The starting design is an antibody Fv modelled against the thiamine biosynthesis protein ThiS from Bacteroidota, with both variable domains gathered around a target helix and the loop that follows it. All structures and outcomes here come from structure prediction, and none has been tested experimentally.

Target: MEVLVNNKLYAVQQGITIAALLQFIQLSAQKGIAIAVNNQVVPKNNWDQQPLQHADSITIIRATQGG

Starting design: VH: QVQLQQSGPRLVRPSQTLSLTCAISGDSITSTKVDWSWIRQSPSRGLEWLGRTIYMGEWMNDYAVSVKSRITVNPDTSRNQFTLQLNSVTPEDTALYYCARLRIASYSDPNSFEYWGQGTLVTVSS VL: QSALTQPASVSGSPGQSITISCTGTSSDVGEFDYVSWYQQHPDKAPKVLLYEVSKRPSGVSSRFSGSKSGNTASLTISGLQAEDQADYHCSSLDLQLGLVFGGGTKLTVL

Computed backbone of the complex, before any changes:
């Protein structure tokens, strides 16, 4: 199946979880990350359980230190 | 000790497929927390990551945009090796090709070594 | 065109310190702490010197150190030795492009 992550298309296994997707794209150790799926924020404690579906749009939101 | 041993032809004609093999000893290709990558080096472009295969219960691939339409990286668990296939080569694909075991960014370990093959110089010419 | 910018060459005398820069963008060097540095001697594969900006793998001399500020990472080699003469490459993760490299820097030890 395919998903979009910040507008990049990824071919991934069916039913991949948010946590597994983050491991695949090498972000699972990064701090200050929030995840939205189809514009709805998913709490971090659901990432291990939340399966993704074909054509889901994932937005990675990173807190940045402002000036 | 992990070792990556490359093999494959050194001369390929334009429009043909470049095929290289990377044999792994001292580790399993299904080892977690690493990826199995191909990287090439040329005077004009320097080092260029081409793509990887990674085992996360199933095999997944990730390819550089510049070669995505022409590249396949295949694991072979029975032979503990992985291959590069690059279709429709041109002289611009002339480069020194490396296979590598790279760590995934999520796993920091002071004894985590990247391992690179010896390199295979591939010339694409008539 | 390399995704990350390094000086083409640097030089130094034995015993001195030198610094090699690696400039990317907010989408690679600036975004992630996933900068690596590689040393490459002629006819050899690259060897990782630093990962995650400043971490040294076991067996790499403490003369090699790394840092990052904004979109620029730096490799510093202190106590320069003749065997440090090599090419040096930086790399970073880019969310869109994957693993990206600098163009490389030739270090000459005078």
């Amino acid at each position: 199946m395919e998903v979009l992550v910040n507008n990049k298309l990824y071919a991934v296994q069916q039913g991949i979880t948010i946590a597994a997707l983050l491991q695949f794209i090498q972000l699972s150790a990064q701090k200050g990350i929030a995840i939205a799926v189809n514009n709805q924020v998913v709490p971090k404690n659901n990432w291990d359980q939340q399966p993704l579906q074909h054509a889901d749009s994932i937005t990675i939101i990173r807190a940045t230190q402002g000036g | 000790q992990v070792q990556l041993q490359q093999s494959g032809p050194r001369l390929v004609r334009p429009s043909q497929t470049l095929s290289l093999t990377c044999a792994i000893s001292g580790d399993s290709i299904t080892s977690t927390k690493v990826d199995w990558s191909w990287i090439r080096q040329s005077p004009s472009r320097g080092l260029e990551w081409l793509g990887r295969t990674i085992y996360m219960g199933e095999w997944m691939n990730d390819y550089a945009v510049s070669v995505k339409s022409r590249i396949t990286v295949n694991p072979d668990t029975s032979r503990n090796q992985f291959t590069l296939q690059l279709n429709s080569v041109t002289p611009e694909d002339t480069a020194l090709y490396y296979c590598a075991r790279l760590r995934i960014a999520s796993y920091s370990d002071p004894n985590s070594f990247e391992y690179w093959g010896q390199g295979t110089l591939v010339t694409v010419s008539s | 065109q390399s995704a990350l910018t390094q000086p083409a060459s640097v030089s130094g005398s034995p015993g001195q310190s030198i610094t090699i820069s690696c400039t990317g963008t907010s989408s690679d060097v600036g975004e992630f702490d996933y900068v690596s540095w590689y040393q490459q001697h002629p006819d050899k594969a690259p060897k990782v010197l630093l990962y995650e900006v400043s971490k040294r793998p076991s067996g790499v001399s403490s003369r090699f150190s790394g840092s990052k500020s904004g979109n620029t990472a730096s490799l510093t080699i202190s106590g320069l030795q003749a065997e440090d003469q090599a090419d040096y490459h930086c790399s970073s993760l880019d969310l869109q492009l994957g693993l990206v490299f600098g163009g490389g820097t030739k270090l000459t030890v005078l």

Numbering is sequential along each chain, not by an antibody scheme. Binder residues carry VH or VL, and unprefixed residues belong to the target.

On one side, the target's helical F24 is surrounded by VH R52, VH I54, VH M56 and VH M60 from CDR-H2, plus the framework residue VH D62. CDR-H3 reaches Q23, Q26 and S28. On the other side, VL L93 and VL F32 rest against the loop residues Q26 and L27, respectively. VL L95 touches I25 and, together with VL Q96, hydrogen bonds to the stretch from N6 to Y10, while the backbone of VL E31 meets R62.

## VH I104P

Putting proline at VH 104, in CDR-H3, leaves computed binding about the same. The isoleucine lies against Q26, whereas the proline has no consistent partner, and VH K33 now touches Q23. Either the isoleucine contributes little or the new contact compensates. The starting design remains the baseline.

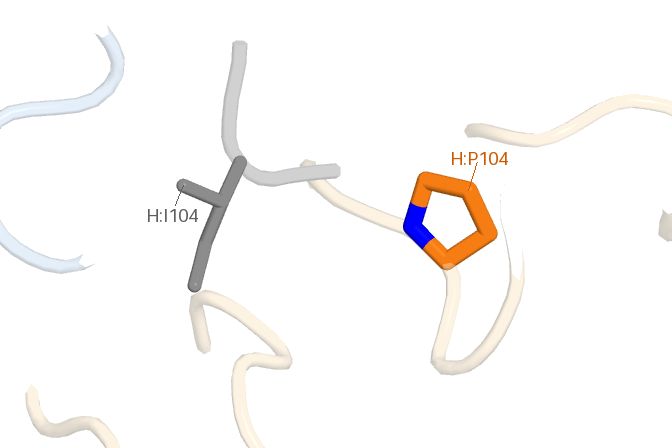
VH I104P with the old binder laid onto the new pose, the old side chain gray and the new one orange; target residues, blue in close-ups, are too distant to be drawn here. The close-ups each come from a single predicted structure, whose polar contacts are dashed; the text counts only contacts that most of the models share.

## VL F32W

VL F32W, in CDR-L1, is predicted to boost binding. Tryptophan keeps the phenylalanine's contact with L27 and also reaches Q30, so the larger ring probably helps by covering more of the target loop. This variant becomes the baseline.

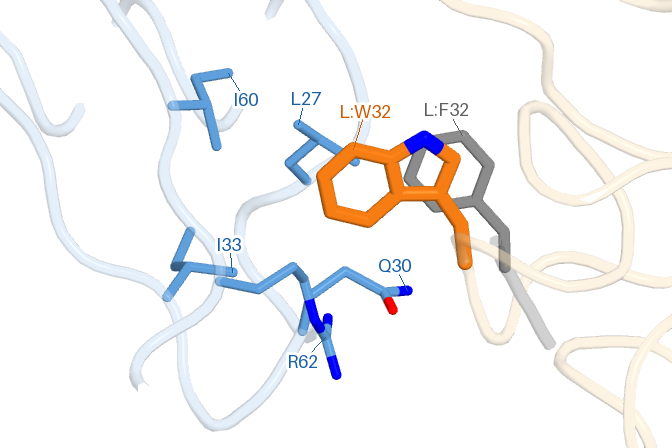
VL F32W beside target L27, Q30, I33, I60 and R62.

## VL L93D

With aspartate at VL 93, in CDR-L3, computed binding goes down. The leucine's packing against Q26 is lost, the aspartate finds no lasting contact, and the Fv adopts a different pose. A short, charged side chain seems a poor substitute for a nonpolar surface here, and leucine stays.

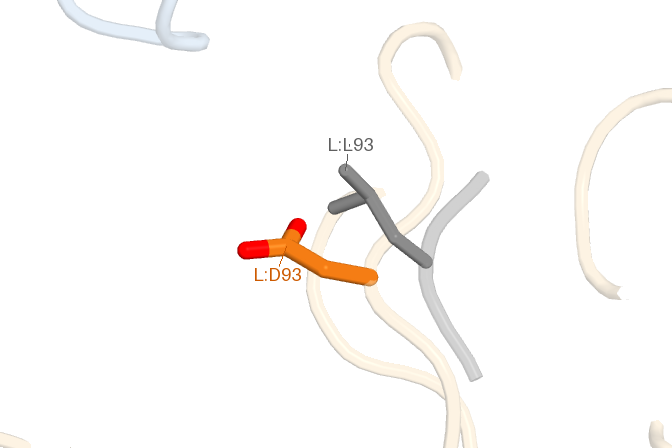
VL L93D with the old binder laid onto the new pose and no target residue near enough to draw.

## VH D35Q

Computed binding goes up with VH D35Q, in CDR-H1. The aspartate only grazes Q26, but glutamine hydrogen bonds to it. The extra methylene plausibly supplies the reach, and a neutral amide can both donate and accept hydrogen bonds, which suits a glutamine partner. The mutation joins VL F32W in the baseline.

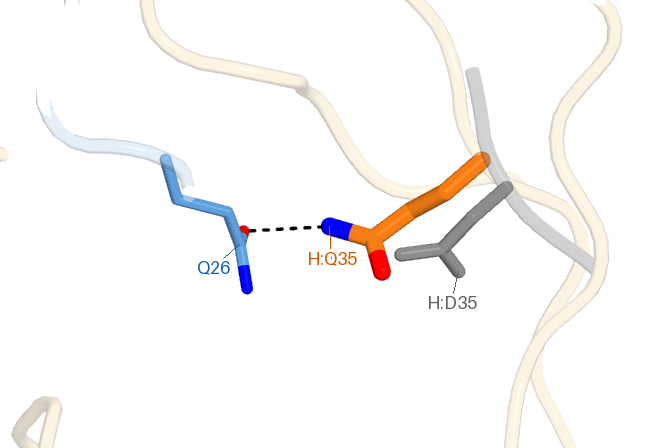
VH D35Q and target Q26.

## VH I54E

The CDR-H2 mutation VH I54E is predicted to diminish binding sharply. In the baseline, isoleucine sits against the ring of F24. The variant cannot be placed reliably on the target, so it has no contacts to interpret, but burying a carboxylate against that ring would probably be costly. The mutation is dropped.

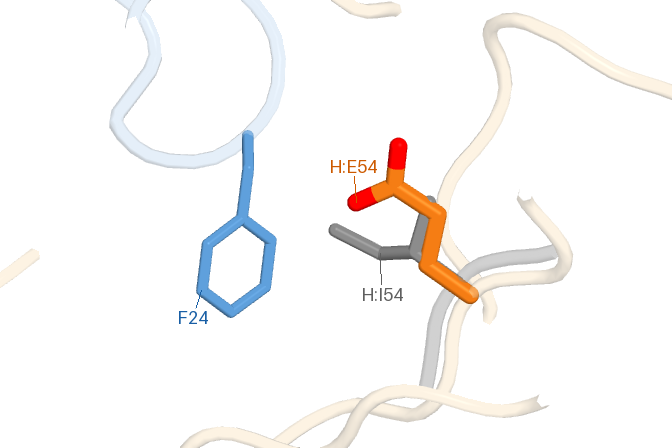
VH I54E near target F24, with the variant laid onto the earlier design's pose.

## VH R52Y

Replacing VH R52 with tyrosine sends computed binding far down. The arginine hydrogen bonds to the backbone of F24 and leans on Q26, while the tyrosine variant yields no trustworthy pose. A rigid ring presumably cannot deliver a donor to that backbone as the long, flexible arginine does. Arginine is retained.

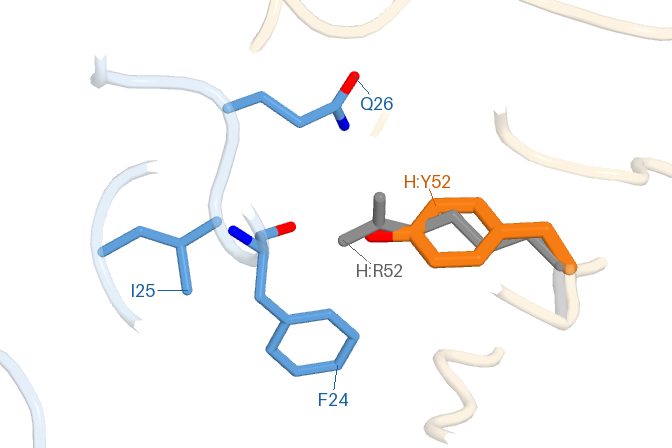
VH R52Y laid onto the earlier design's pose, with target F24, I25 and Q26.

## VH I54F

Phenylalanine at VH 54 brings a large fall in computed binding and is not kept. Where isoleucine fits against F24, the aromatic replacement leaves the whole docking uncertain. Taken with the glutamate result, this suggests that the position needs a side chain that is compact as well as nonpolar.

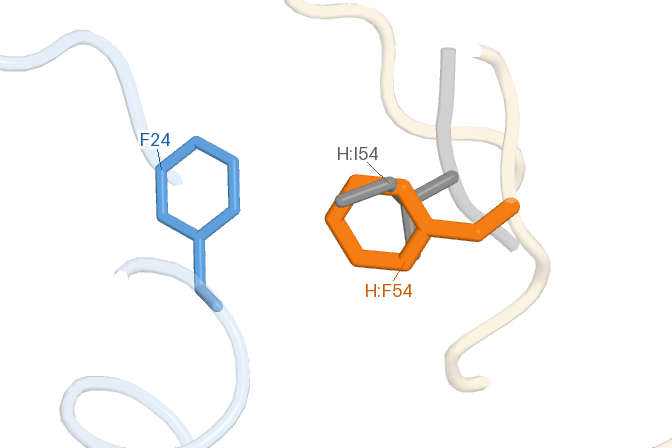
VH I54F and target F24.

## VL Q96G

VL Q96G, in CDR-L3, lowers predicted binding. The glutamine hydrogen bonds to the backbone of N6 and uses its own backbone to bond with K8. Glycine keeps only a glancing contact with K8. Since the main-chain bond disappears too, the added flexibility may loosen this part of the loop. The baseline keeps glutamine.

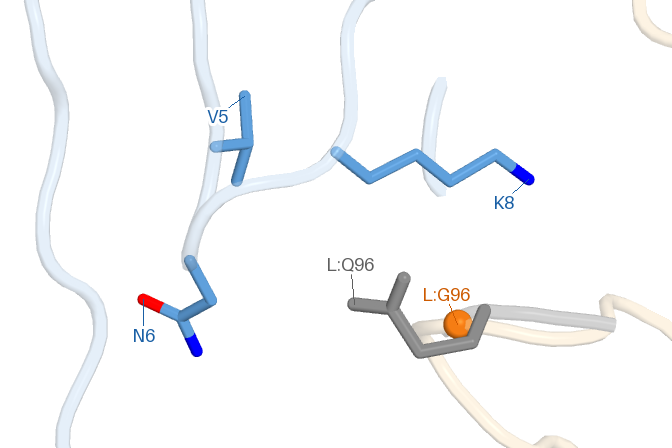
VL Q96G with target V5, N6 and K8.

## VL L93H

Histidine at VL 93 is predicted to diminish binding. It trades the leucine's packing on Q26 for a hydrogen bond to the backbone of I25. Elsewhere, the backbone of VH A105 bonds to Q26, VH S106 touches L27, and VL E31 forms a salt bridge with R62, but the hydrogen bonds from VL D33 to Q30 and from VL Y34 to Q26 are lost. The gains apparently do not pay for the disruption, and the baseline stands.

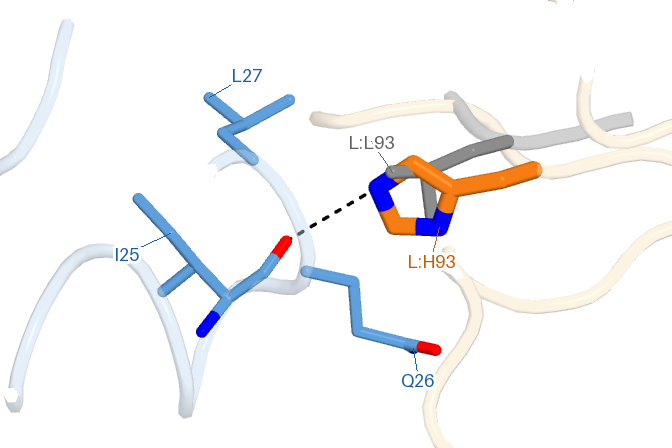
VL L93H alongside target I25, Q26 and L27.

## VL L95F

Computed binding goes down when VL L95 becomes phenylalanine. The leucine touches L27 while its backbone hydrogen bonds to K8 and Y10. Phenylalanine spreads over V5, N6, L27 and I60, but those backbone bonds vanish. Contacts around Q26 also rearrange, and VL D33 loses its bond to Q30. The ring may gain its packing by pulling CDR-L3 out of register with the target strand, and it is not carried forward.

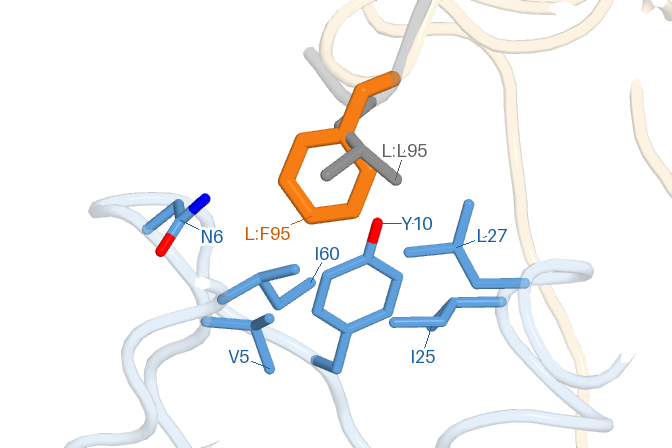
VL L95F among target V5, N6, Y10, I25, L27 and I60.

## VL E31D

Shortening VL E31 to aspartate makes no appreciable difference to predicted binding. The hydrogen bond to R62 comes from the backbone and survives, which probably explains the tolerance. The aspartate also rests against R62, and VL W32 reaches I33, while contacts are both gained and lost around Q23 and Q26. The baseline is unchanged.

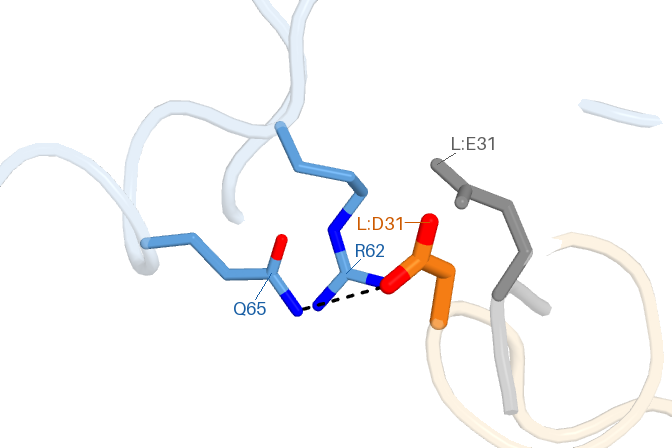
VL E31D with target R62 and Q65.

## VL D33W

With VL D33W, in CDR-L1, computed binding drops steeply. The aspartate's backbone hydrogen bonds to Q30, which the tryptophan only brushes. The pose shifts, and VH loses packing on Q13, Q23 and Q26. The likely reading is that the bulky ring displaces the Fv enough to disturb the other domain. Aspartate stays.

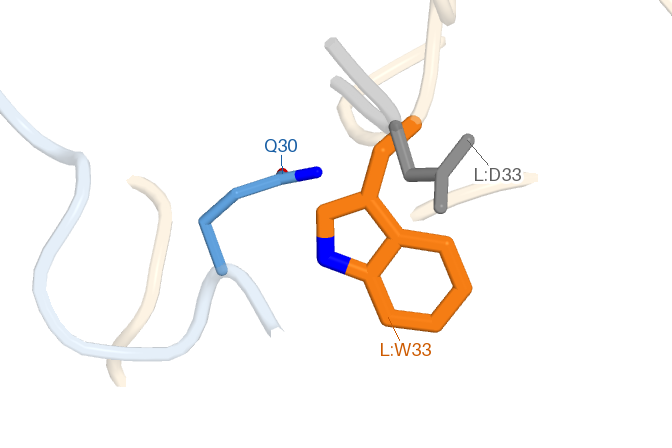
VL D33W and target Q30.

## VH M56N

VH M56N, in CDR-H2, is predicted to diminish binding. Methionine lies across A20, Q23 and F24 on the target helix. Asparagine preserves the backbone hydrogen bond to Q13 and adds a side-chain bond to the same residue, but gives up the helix contacts. That polar gain seems worth less than the lost packing, so the baseline keeps methionine.

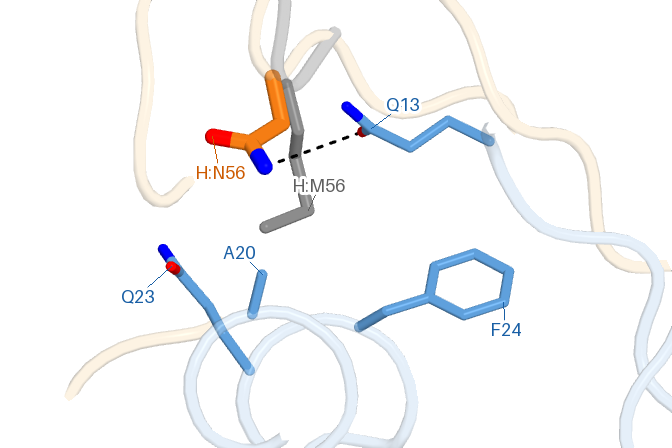
VH M56N with target Q13, A20, Q23 and F24.

## VL L95G

Glycine at VL 95 takes computed binding down a long way. The leucine offers packing on L27 and backbone bonds to K8 and Y10, and without it no dependable pose emerges. Glycine could make those bonds in principle, so this result and the phenylalanine one suggest that a medium-sized side chain helps position the backbone. The variant is set aside.

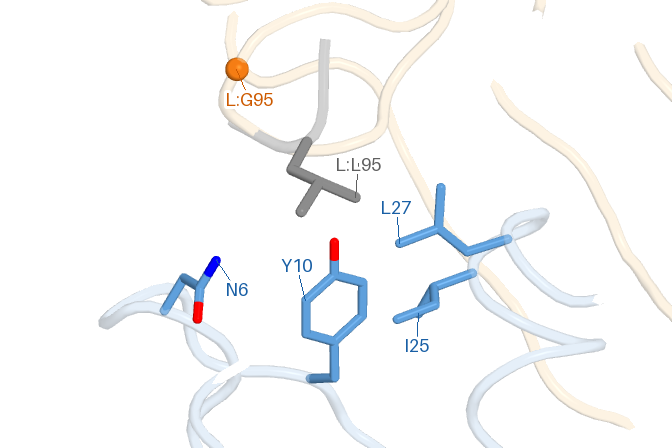
VL L95G laid onto the earlier design's pose, with target N6, Y10, I25 and L27.

## VL L93K

Predicted binding falls with lysine at VL 93. Like leucine it lies against Q26, and it also touches L27 and hydrogen bonds to the backbone of I25. VH R52 switches from packing on Q26 to hydrogen bonding with it, and VL D33 gains a salt bridge to R62. These contacts do not explain the loss. A cost of burying polar groups would fit lysine, histidine and aspartate alike. Leucine remains.

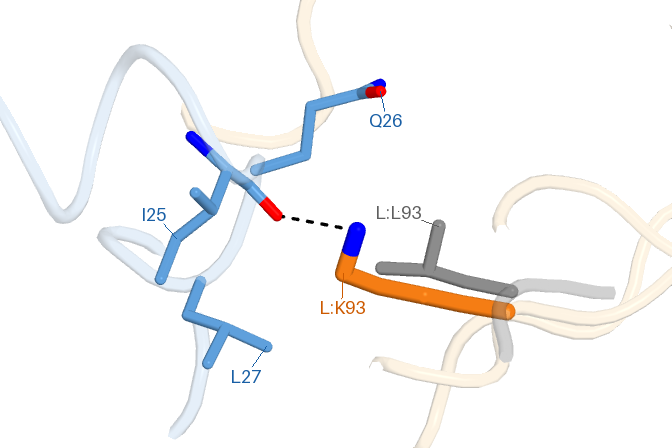
VL L93K beside target I25, Q26 and L27.

## VH I54V

Trimming VH I54 to valine is predicted to boost binding, and the mutation enters the baseline. Both side chains sit against F24, so the contacts alone do not distinguish them. Valine stays nonpolar and β-branched with one carbon fewer, and may fit a tight space more comfortably, which would agree with the glutamate and phenylalanine results.

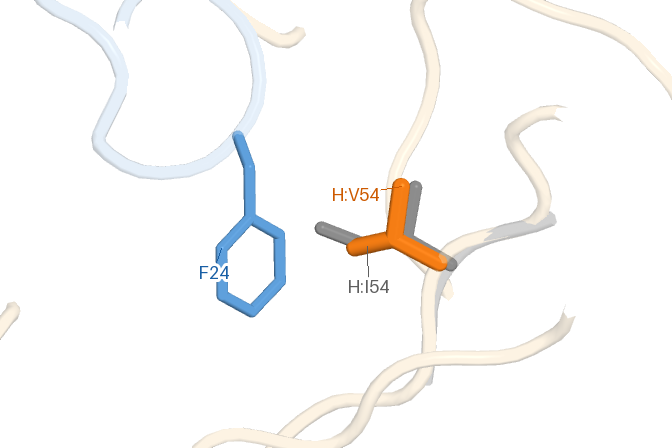
VH I54V and target F24.

## The resulting design

The best design combines VH D35Q/I54V with VL F32W. Its computed binding is far better than that of the start, although the modelled interface is only moderately confident.

Final design: VH: QVQLQQSGPRLVRPSQTLSLTCAISGDSITSTKVQWSWIRQSPSRGLEWLGRTVYMGEWMNDYAVSVKSRITVNPDTSRNQFTLQLNSVTPEDTALYYCARLRIASYSDPNSFEYWGQGTLVTVSS VL: QSALTQPASVSGSPGQSITISCTGTSSDVGEWDYVSWYQQHPDKAPKVLLYEVSKRPSGVSSRFSGSKSGNTASLTISGLQAEDQADYHCSSLDLQLGLVFGGGTKLTVL

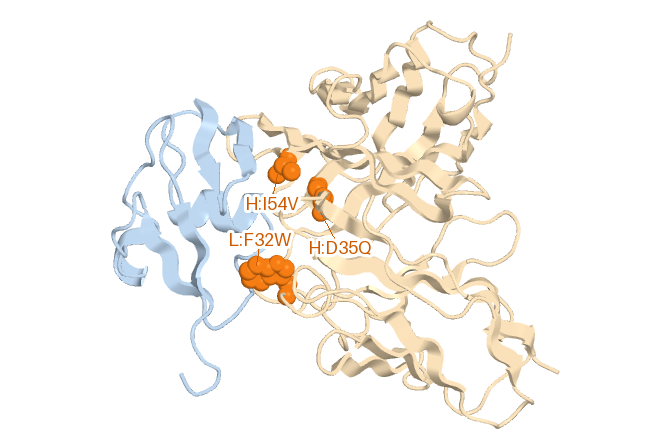
The whole final complex, with the target pale blue, the binder pale orange and the side chains that differ from the start as orange spheres.

## What ThiS wants from a binder

The predictions favor a snug, largely nonpolar surround for target F24. That means a small branched side chain at VH 54, with valine ahead of isoleucine, methionine at VH 56 to span the helix, and arginine at VH 52 to reach the target backbone. VH M60 also covers this patch but is not varied here.

Along the following loop, they favor a neutral amide at VH 35 to hydrogen bond with Q26, leucine at VL 93, and a broad aromatic at VL 32, where tryptophan finally contacts L27, Q30, I33 and R62. Leucine at VL 95 and glutamine at VL 96 maintain the hydrogen bonds to Y10 and N6. VH 104 and VL 31 each tolerate the one substitution tried.

The predictions argue against charge or bulk at VH 54, polar residues at VL 93, glycine at VL 95 or VL 96, and aromatic replacements at VH 52, VL 33 or VL 95. An added hydrogen bond or salt bridge is no guarantee of better computed binding, especially when it displaces existing packing or backbone bonds.